Scientist: The target is a Nudix hydrolase domain-containing protein from Alphaproteobacteria.

Target sequence: MCVKIAQDLHKSQGFEMKVGAIAYRKTPRGVELCLVSSRRHKGKMTFPKGIVKRGEALIAAAKRELYEEAGLRGKVKQKARPICYHPRSRDEEAVLYFLVKVTGVAKAWPESKERKRVFATLAKFRSLSLGDAPKRLFRQLQRLPRFIEPSYPTGRTSAGSKLSRAKPSRGSSSSLLQ

Starting minibinder: QHAAAAAGPDFDYYEDEEEEEEEEEEEEEDEELQKKLLIMYFIFLQAIANGAPPLSDEEMDALIEMFLAQ

Co-folded model of the target and the binder:
């Protein structure tokens, strides 16, 4: 019943569904989030967002807007909870933000001439002129486990992380019983 | 590393795609995820329309499960 109602609202075009992307990457300095300059609020940094197109899945829309505005490719983990951004005024819009793990960074992208792109840790947010969403979501983002666990071991941060689950050898050499 | 060829030449950052692609190839579950997300969005919009405060994660999950059970 309610799924059908939500689908009917989406298809009826009476409601413009908006989604966005909070894209993150792990670095030796910690987790960085991607912000882009707002076109409406000059000088303000915000998260990529936009309207879901007819027939477009919500996650697909978030990934599309992320690429168009920030030149990023990434994956939405199915267990990662999206964040509901509640508007406080007529000037704000309701947005469902997906957490997106960055897998690729383009040097040129559709809006690269119109938008600046910044990667910043949450600690560095205070040095930025933030739009409403990153400003209001700041505390919530600080509490997310994926953003609190900067567990890069000293001196062994890169190649080691891949080995832990190296696929069982394709060579089947483990047929050796012993 | 070979992801660069698939994702295009301008990308600077990659991950181990084979395992992530396997998780993404569970796209049959994506329709179920899309249903849950639409229910979440509906509940979210209803809270706004009613002037209700933001729901906690637990309240949202409970409502999603309630609607899925119908």
């Amino acid at each position: 019943m309610c799924v059908k109602i939500a689908q009917d609202l989406h298809k009826s075009q009476g409601f413009e569904m908006k989604v966005g992307a909070i894209a993150y990457r792990k670095t030796p300095r910690g987790v960085e989030l991607c912000l882009v300059s707002s076109r409406r609020h000059k000088g303000k940094m915000t998260f990529p967002k936009g309207i879901v197109k007819r027939g477009e899945a919500l996650i697909a829309a978030a990934k599309r807007e992320l690429y168009e505005e920030a030149g990023l490719r990434g994956k939405v983990k199915q267990k990662a909870r999206p964040i509901c951004y509640h508007p406080r005024s007529r000037d704000e819009e309701a947005v469902l933000y997906f957490l997106v793990k960055v897998t690729g960074v383009a040097k040129a992208w559709p809006e690269s001439k119109e938008r600046k792109r910044v990667f910043a840790t949450l600690a560095k947010f205070r040095s930025l002129s933030l739009g409403d969403a990153p400003k209001r979501l700041f505390r919530q983002l600080q509490r997310l486990p994926r953003f609190i666990e900067p567990s890069y071991p000293t001196g062994r941060t890169s190649a080691g992380s891949k080995l832990s689950r190296a696929k069982p050898s394709r060579g089947s050499s483990s047929s050796l019983l012993q | 590393q070979h992801a660069a060829a698939a994702a295009g030449p301008d990308f600077d950052y990659y991950e181990d795609e084979e395992e992530e692609e396997e998780e993404e190839e569970e796209e049959e579950e994506d329709e179920e995820l899309q249903k849950k997300l639409l229910i979440m969005y509906f509940i979210f919009l209803q809270a706004i329309a009613n002037g209700a405060p933001p729901l906690s994660d637990e309240e949202m999950d409970a409502l999603i499960e309630m609607f899925l059970a119908q």

All structures and binding outcomes here are computed, not measured in an assay.

In the first round, does F44L give the binder better affinity? Its F44, in helix 1, packs against target C84, Y85, H86, A94 and V95.

Colleague: No, far poorer predicted affinity, with no reliable pose. Leucine is hydrophobic too, but probably cannot cover this patch as a broad aromatic ring does.

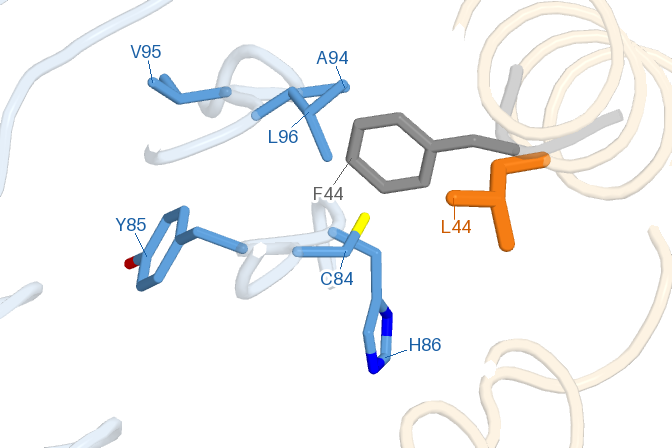
F44L beside target C84, Y85, H86, A94 and V95, with the old side chain gray, the new one orange and the target blue. Each close-up shows one of several predicted models, with close polar atoms joined by dashes; some don't hold up in repeat predictions, and the text doesn't count them.

Scientist: Consider F11K+E19V+E29L+F67L. Binder F11 grazes target V105, E19 and E29 are free loop residues, and F67 in helix 2 rests on target C2. Does this raise, lower or preserve binding?

Colleague: It sharply lowers predicted binding, and no convincing pose emerges. Losing two aromatic rings may matter, but no substitution can be singled out.

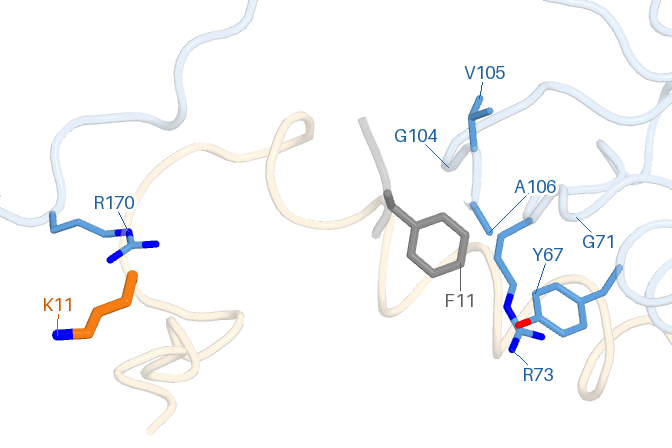
F11K overlaid on the baseline pose, near target V105.

Scientist: What's D12R+E19A+L33E+F44L likely to do? Binder D12 brushes target V105, E19 is free, L33 lies against target I59 and Q78, and F44 covers the patch around target C84.

Colleague: Likely diminish binding greatly. Binder E33 hardly reaches target Q78, and L44 keeps only target C84, H86 and A94. F44L is already harmful alone, so it may be enough to explain this.

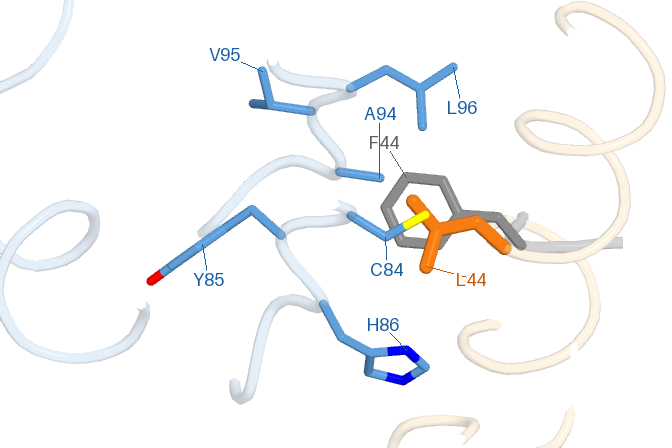
F44L among target C84, H86 and A94.

Scientist: Does F11Y+E18A+L37R+A47Q improve affinity? Binder L37 packs against target I59 and F98, F11 and A47 skim target V105 and H86 respectively, and E18 is free.

Colleague: No, predicted affinity is much poorer, without a dependable pose. A charged arginine against hydrophobic side chains is a plausible cause, though it isn't isolated.

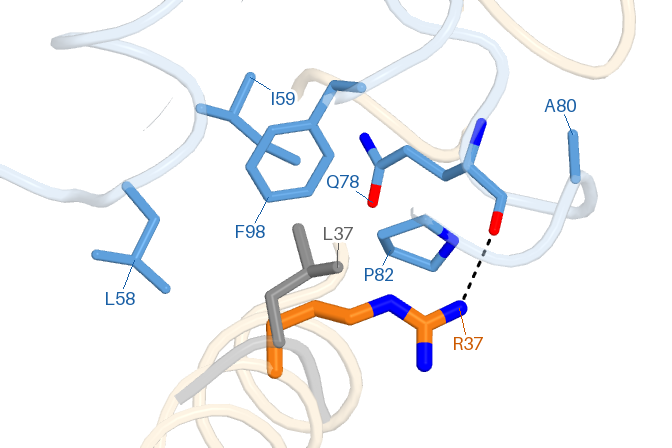
L37R near target I59 and F98.

Scientist: Consider D57E, where the binder's helix 2 forms a salt bridge with target R81. What happens to binding?

Colleague: It's predicted to be preserved. The pose shifts but the bridge survives, suggesting that charge matters more than length here. The baseline stays.

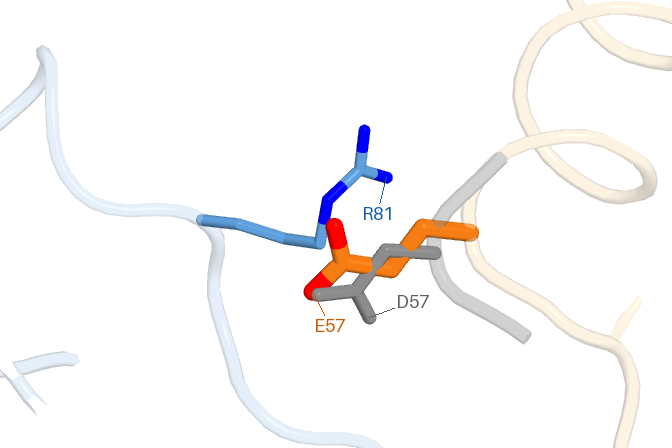
D57E beside target R81.

Scientist: What's E20P likely to do? That binder loop residue has no steady target contact.

Colleague: Likely nothing. Proline makes no lasting contact either, and the loop apparently tolerates its rigidity.

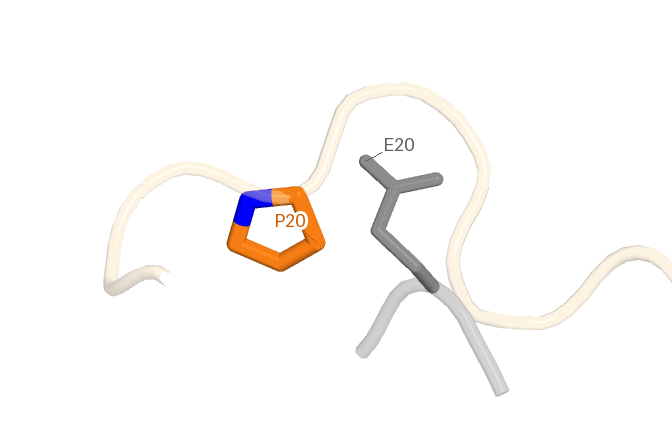
E20P, with the old binder overlaid on the new pose and no target residue nearby.

Scientist: Does A47E bring better affinity? Binder A47, in helix 1, only just touches target H86.

Colleague: No, far poorer predicted affinity, and no trustworthy pose. A larger, charged side chain may crowd the spot where binder F44 and I48 meet target H86.

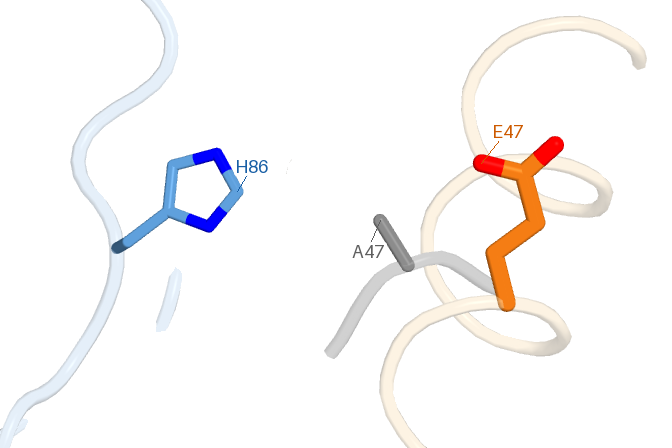
A47E overlaid on the baseline pose, beside target H86.

Scientist: Consider E23Q+F42V+F44R+D61E. Binder E23 is free, F42 packs against target I5 and L9, F44 covers the C84 patch, and D61 pairs with target R81. Which way does binding go?

Colleague: Steeply down in the prediction, with no settled pose. Two interface rings disappear together. Given F44L, I suspect F44R most, but the effects aren't separable.

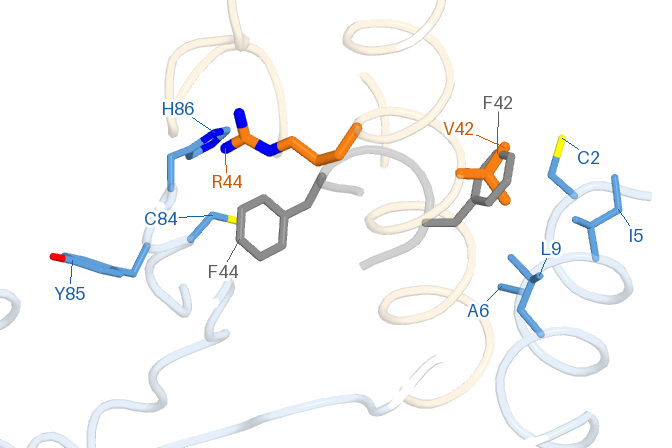
F44R and F42V overlaid on the baseline pose, near target I5, L9, C84 and H86.

Scientist: What's F44N alone likely to do, at that same patch from target C84 to H86?

Colleague: Likely diminish binding severely, again without a credible pose. Small, polar asparagine fares poorly just as leucine does, so this site seems to need the ring's size and shape.

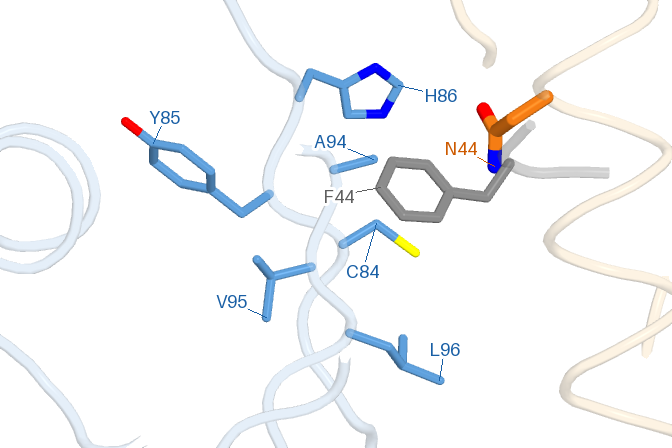
F44N overlaid on the baseline pose, among target C84, Y85 and H86.

Scientist: Does D61S improve affinity? Binder D61 makes helix 2's other salt bridge to target R81.

Colleague: No, predicted affinity is poorer. Serine hydrogen-bonds to target R81 instead, and in the shifted pose binder D57 stops packing against that arginine. A neutral hydroxyl probably cannot replace the charge pairing.

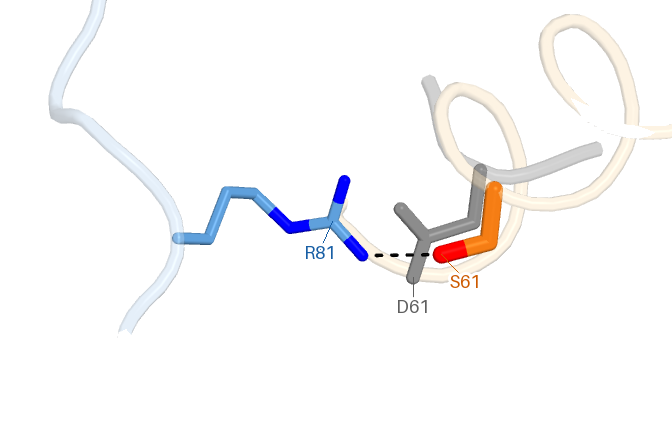
D61S beside target R81.

Scientist: Consider E19T+L37W+F42Y+Q70L. Binder L37 meets target I59 and F98, F42 meets target I5 and L9, Q70 grazes target M1, and E19 is free. Is binding raised, lowered or preserved?

Colleague: Preserved, by prediction, so the baseline stays. Binder W37 packs against target R81, P82 and F98 and hydrogen-bonds to the Q78 backbone, while Y42 lies on target I5 and A6. Binder Q34 loses its hold on target A57 and L58, so gains and losses may cancel.

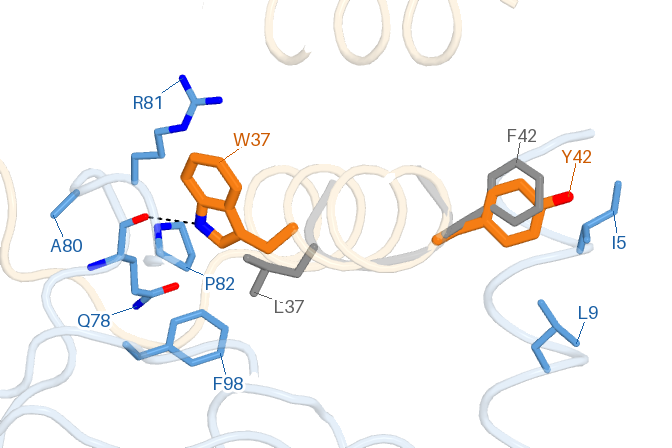
L37W and F42Y near target I5, Q78, P82 and F98.

Scientist: What's E18F likely to do, at a binder loop position with no steady partner?

Colleague: Likely nothing. The ring merely brushes target R165, presumably burying too little surface to count.

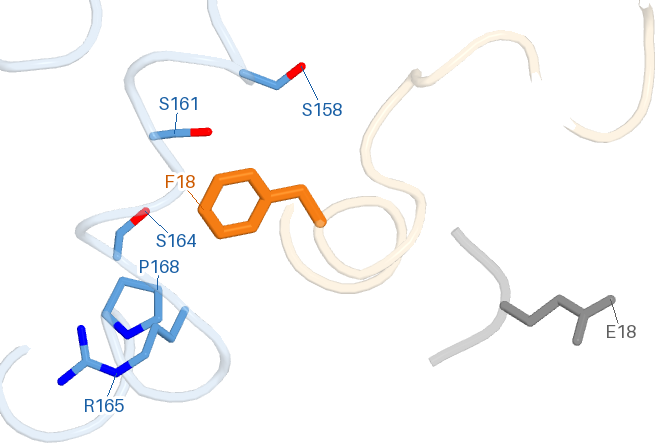
E18F near target R165, with the old binder overlaid on the new pose.

Scientist: Does E20V, at another unengaged position in that loop, give better affinity?

Colleague: No, about equal predicted affinity. Like proline, valine finds no partner there.

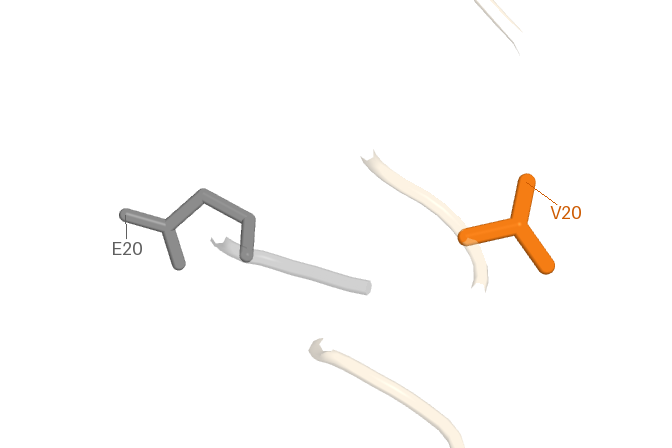
E20V, with the old binder overlaid on the new pose and no target residue nearby.

Scientist: Consider F67Y, where the binder's ring rests on target C2. What happens to binding?

Colleague: Predicted binding rises, and this becomes the baseline. Tyrosine still packs against target C2, and in the shifted pose binder E25 reaches target Q78. The hydroxyl may suit a partly exposed site, but the contacts don't clearly explain the gain.

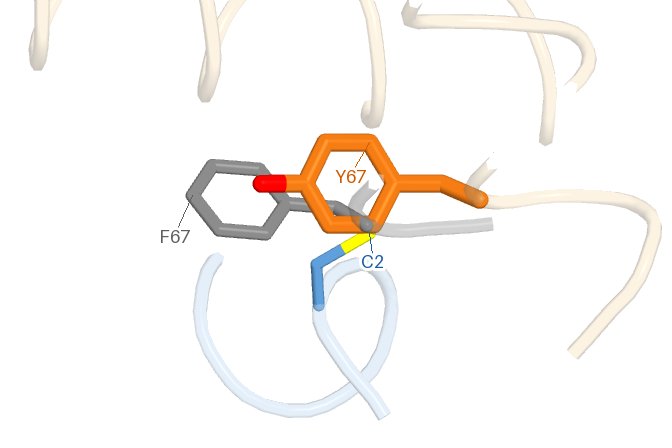
F67Y beside target C2.

Scientist: What's A5H+E21Q+Y41R+D61E likely to do? Binder Y41 packs against target M17 and L96 and hydrogen-bonds to the K18 backbone. Binder D61 pairs with target R81, while A5 and E21 are free.

Colleague: Likely diminish binding greatly. Binder E61 keeps the salt bridge, but R41 trades target L96 and K18 for H10 and L58, retaining M17. A charge in this hydrophobic patch may be the trouble, though it isn't tested alone.

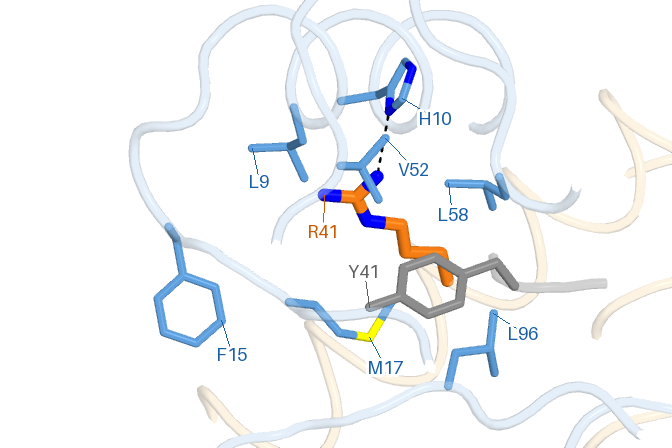
Y41R among target H10, M17, L58 and L96.

Scientist: Does E28D improve affinity? Binder E28 sits just before helix 1, without steady contact.

Colleague: No, predicted affinity is about equal, so it isn't kept. Aspartate gains a salt bridge with target K63 and packs against I59, but binder E25 leaves target Q78. An exposed salt bridge may add little.

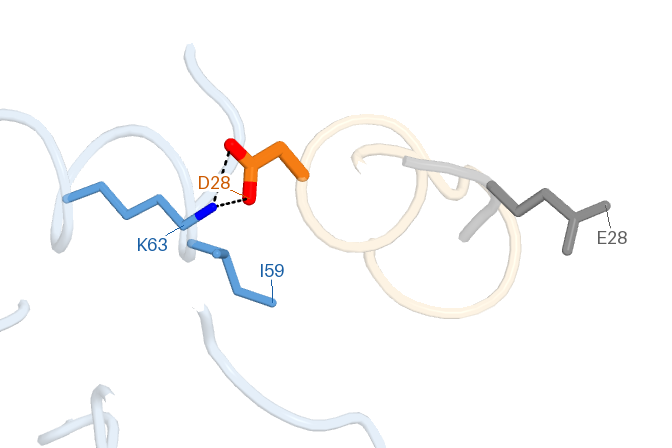
E28D near target I59 and K63, with the old binder overlaid on the new pose.

Scientist: Consider E28D+L38E+Y41M+I48V. Binder E28 is free, L38 touches target Q7, M17 and L58, Y41 touches target M17, K18 and L96, and I48 touches target H86 and P87. Does binding rise, fall or hold?

Colleague: It's predicted to rise, and all four join the baseline. Binder M41 loses the backbone hydrogen bond but packs against target M17, L58 and L96, while V48 adds target F15 and A94. Binder E38 moves to target V3, D28 pairs with target K63, and E19 with target K101. Flexible methionine and compact valine may let the helix seat better. E28D is neutral alone, and the others' shares are unknown.

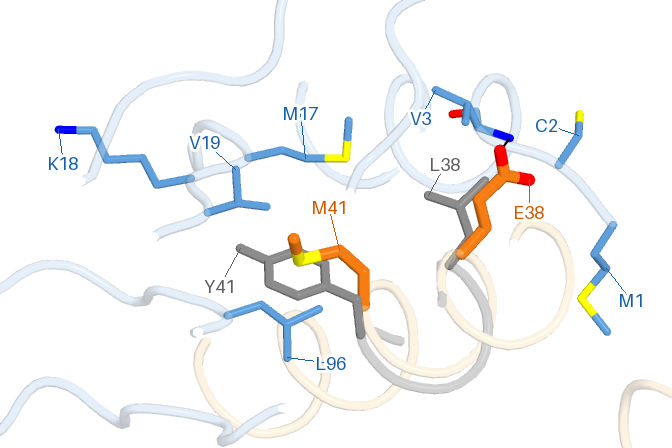
Y41M and L38E near target V3, M17 and L96.

Scientist: What's K35R likely to do? Binder K35, in helix 1, has no steady contact in this baseline.

Colleague: Likely nothing. Arginine keeps the charge and only grazes target C2, so the baseline stands.

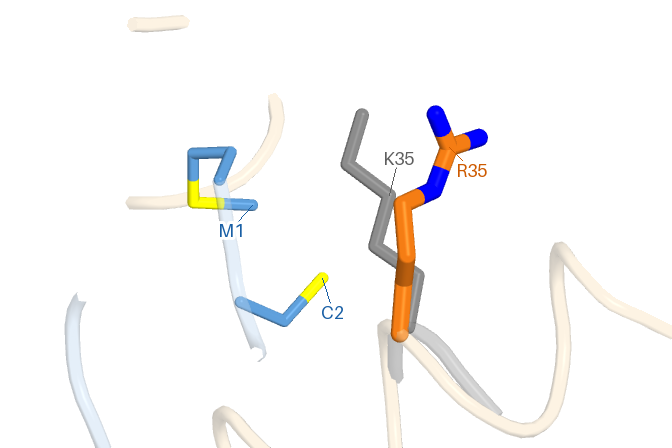
K35R near target M1 and C2.

Scientist: Which design is best overall?

Colleague: The one carrying E28D+L38E+Y41M+I48V+F67Y. It's predicted to bind far better than the start, with a confidently modelled interface.

Final sequence: QHAAAAAGPDFDYYEDEEEEEEEEEEEDEDEELQKKLEIMMFIFLQAVANGAPPLSDEEMDALIEMYLAQ

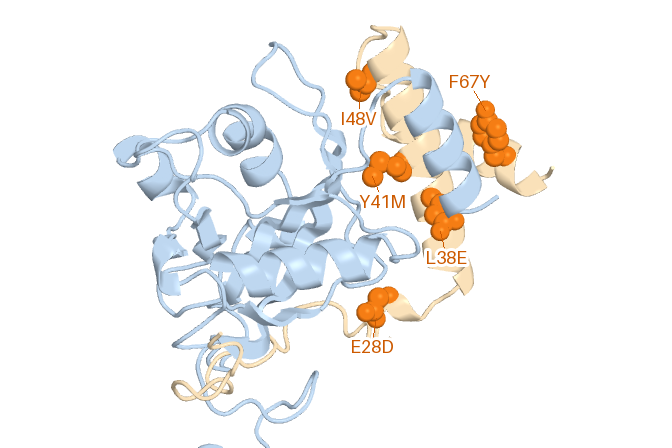
The final complex, with the target pale blue, the binder pale orange and side chains that differ from the start as orange spheres.

Scientist: So what does this target want from a binder?

Colleague: The predictions favor a hydrophobic face on helix 1, centered on F44 against target C84 to H86 and A94 to L96. Around it, binder L37 and M40 cover target I59, P82, C84 and F98, M41 meets target M17, L58 and L96, F42 meets target L9, and V48 sits by target F15 and P87.

On helix 2, they favor acidic residues at 57 and 61 facing target R81. Tyrosine is preferred at 67, although its contact with target C2 isn't evident in the final model. The acidic loop pairs with target K63 and K101, but single substitutions at binder 18, 20 and 28 make little difference.

They argue against shrinking F44, putting glutamate at 47 or removing the charge at 61. Arginine at binder 37 or 41 also looks unfavorable, though that evidence comes only from combined substitutions.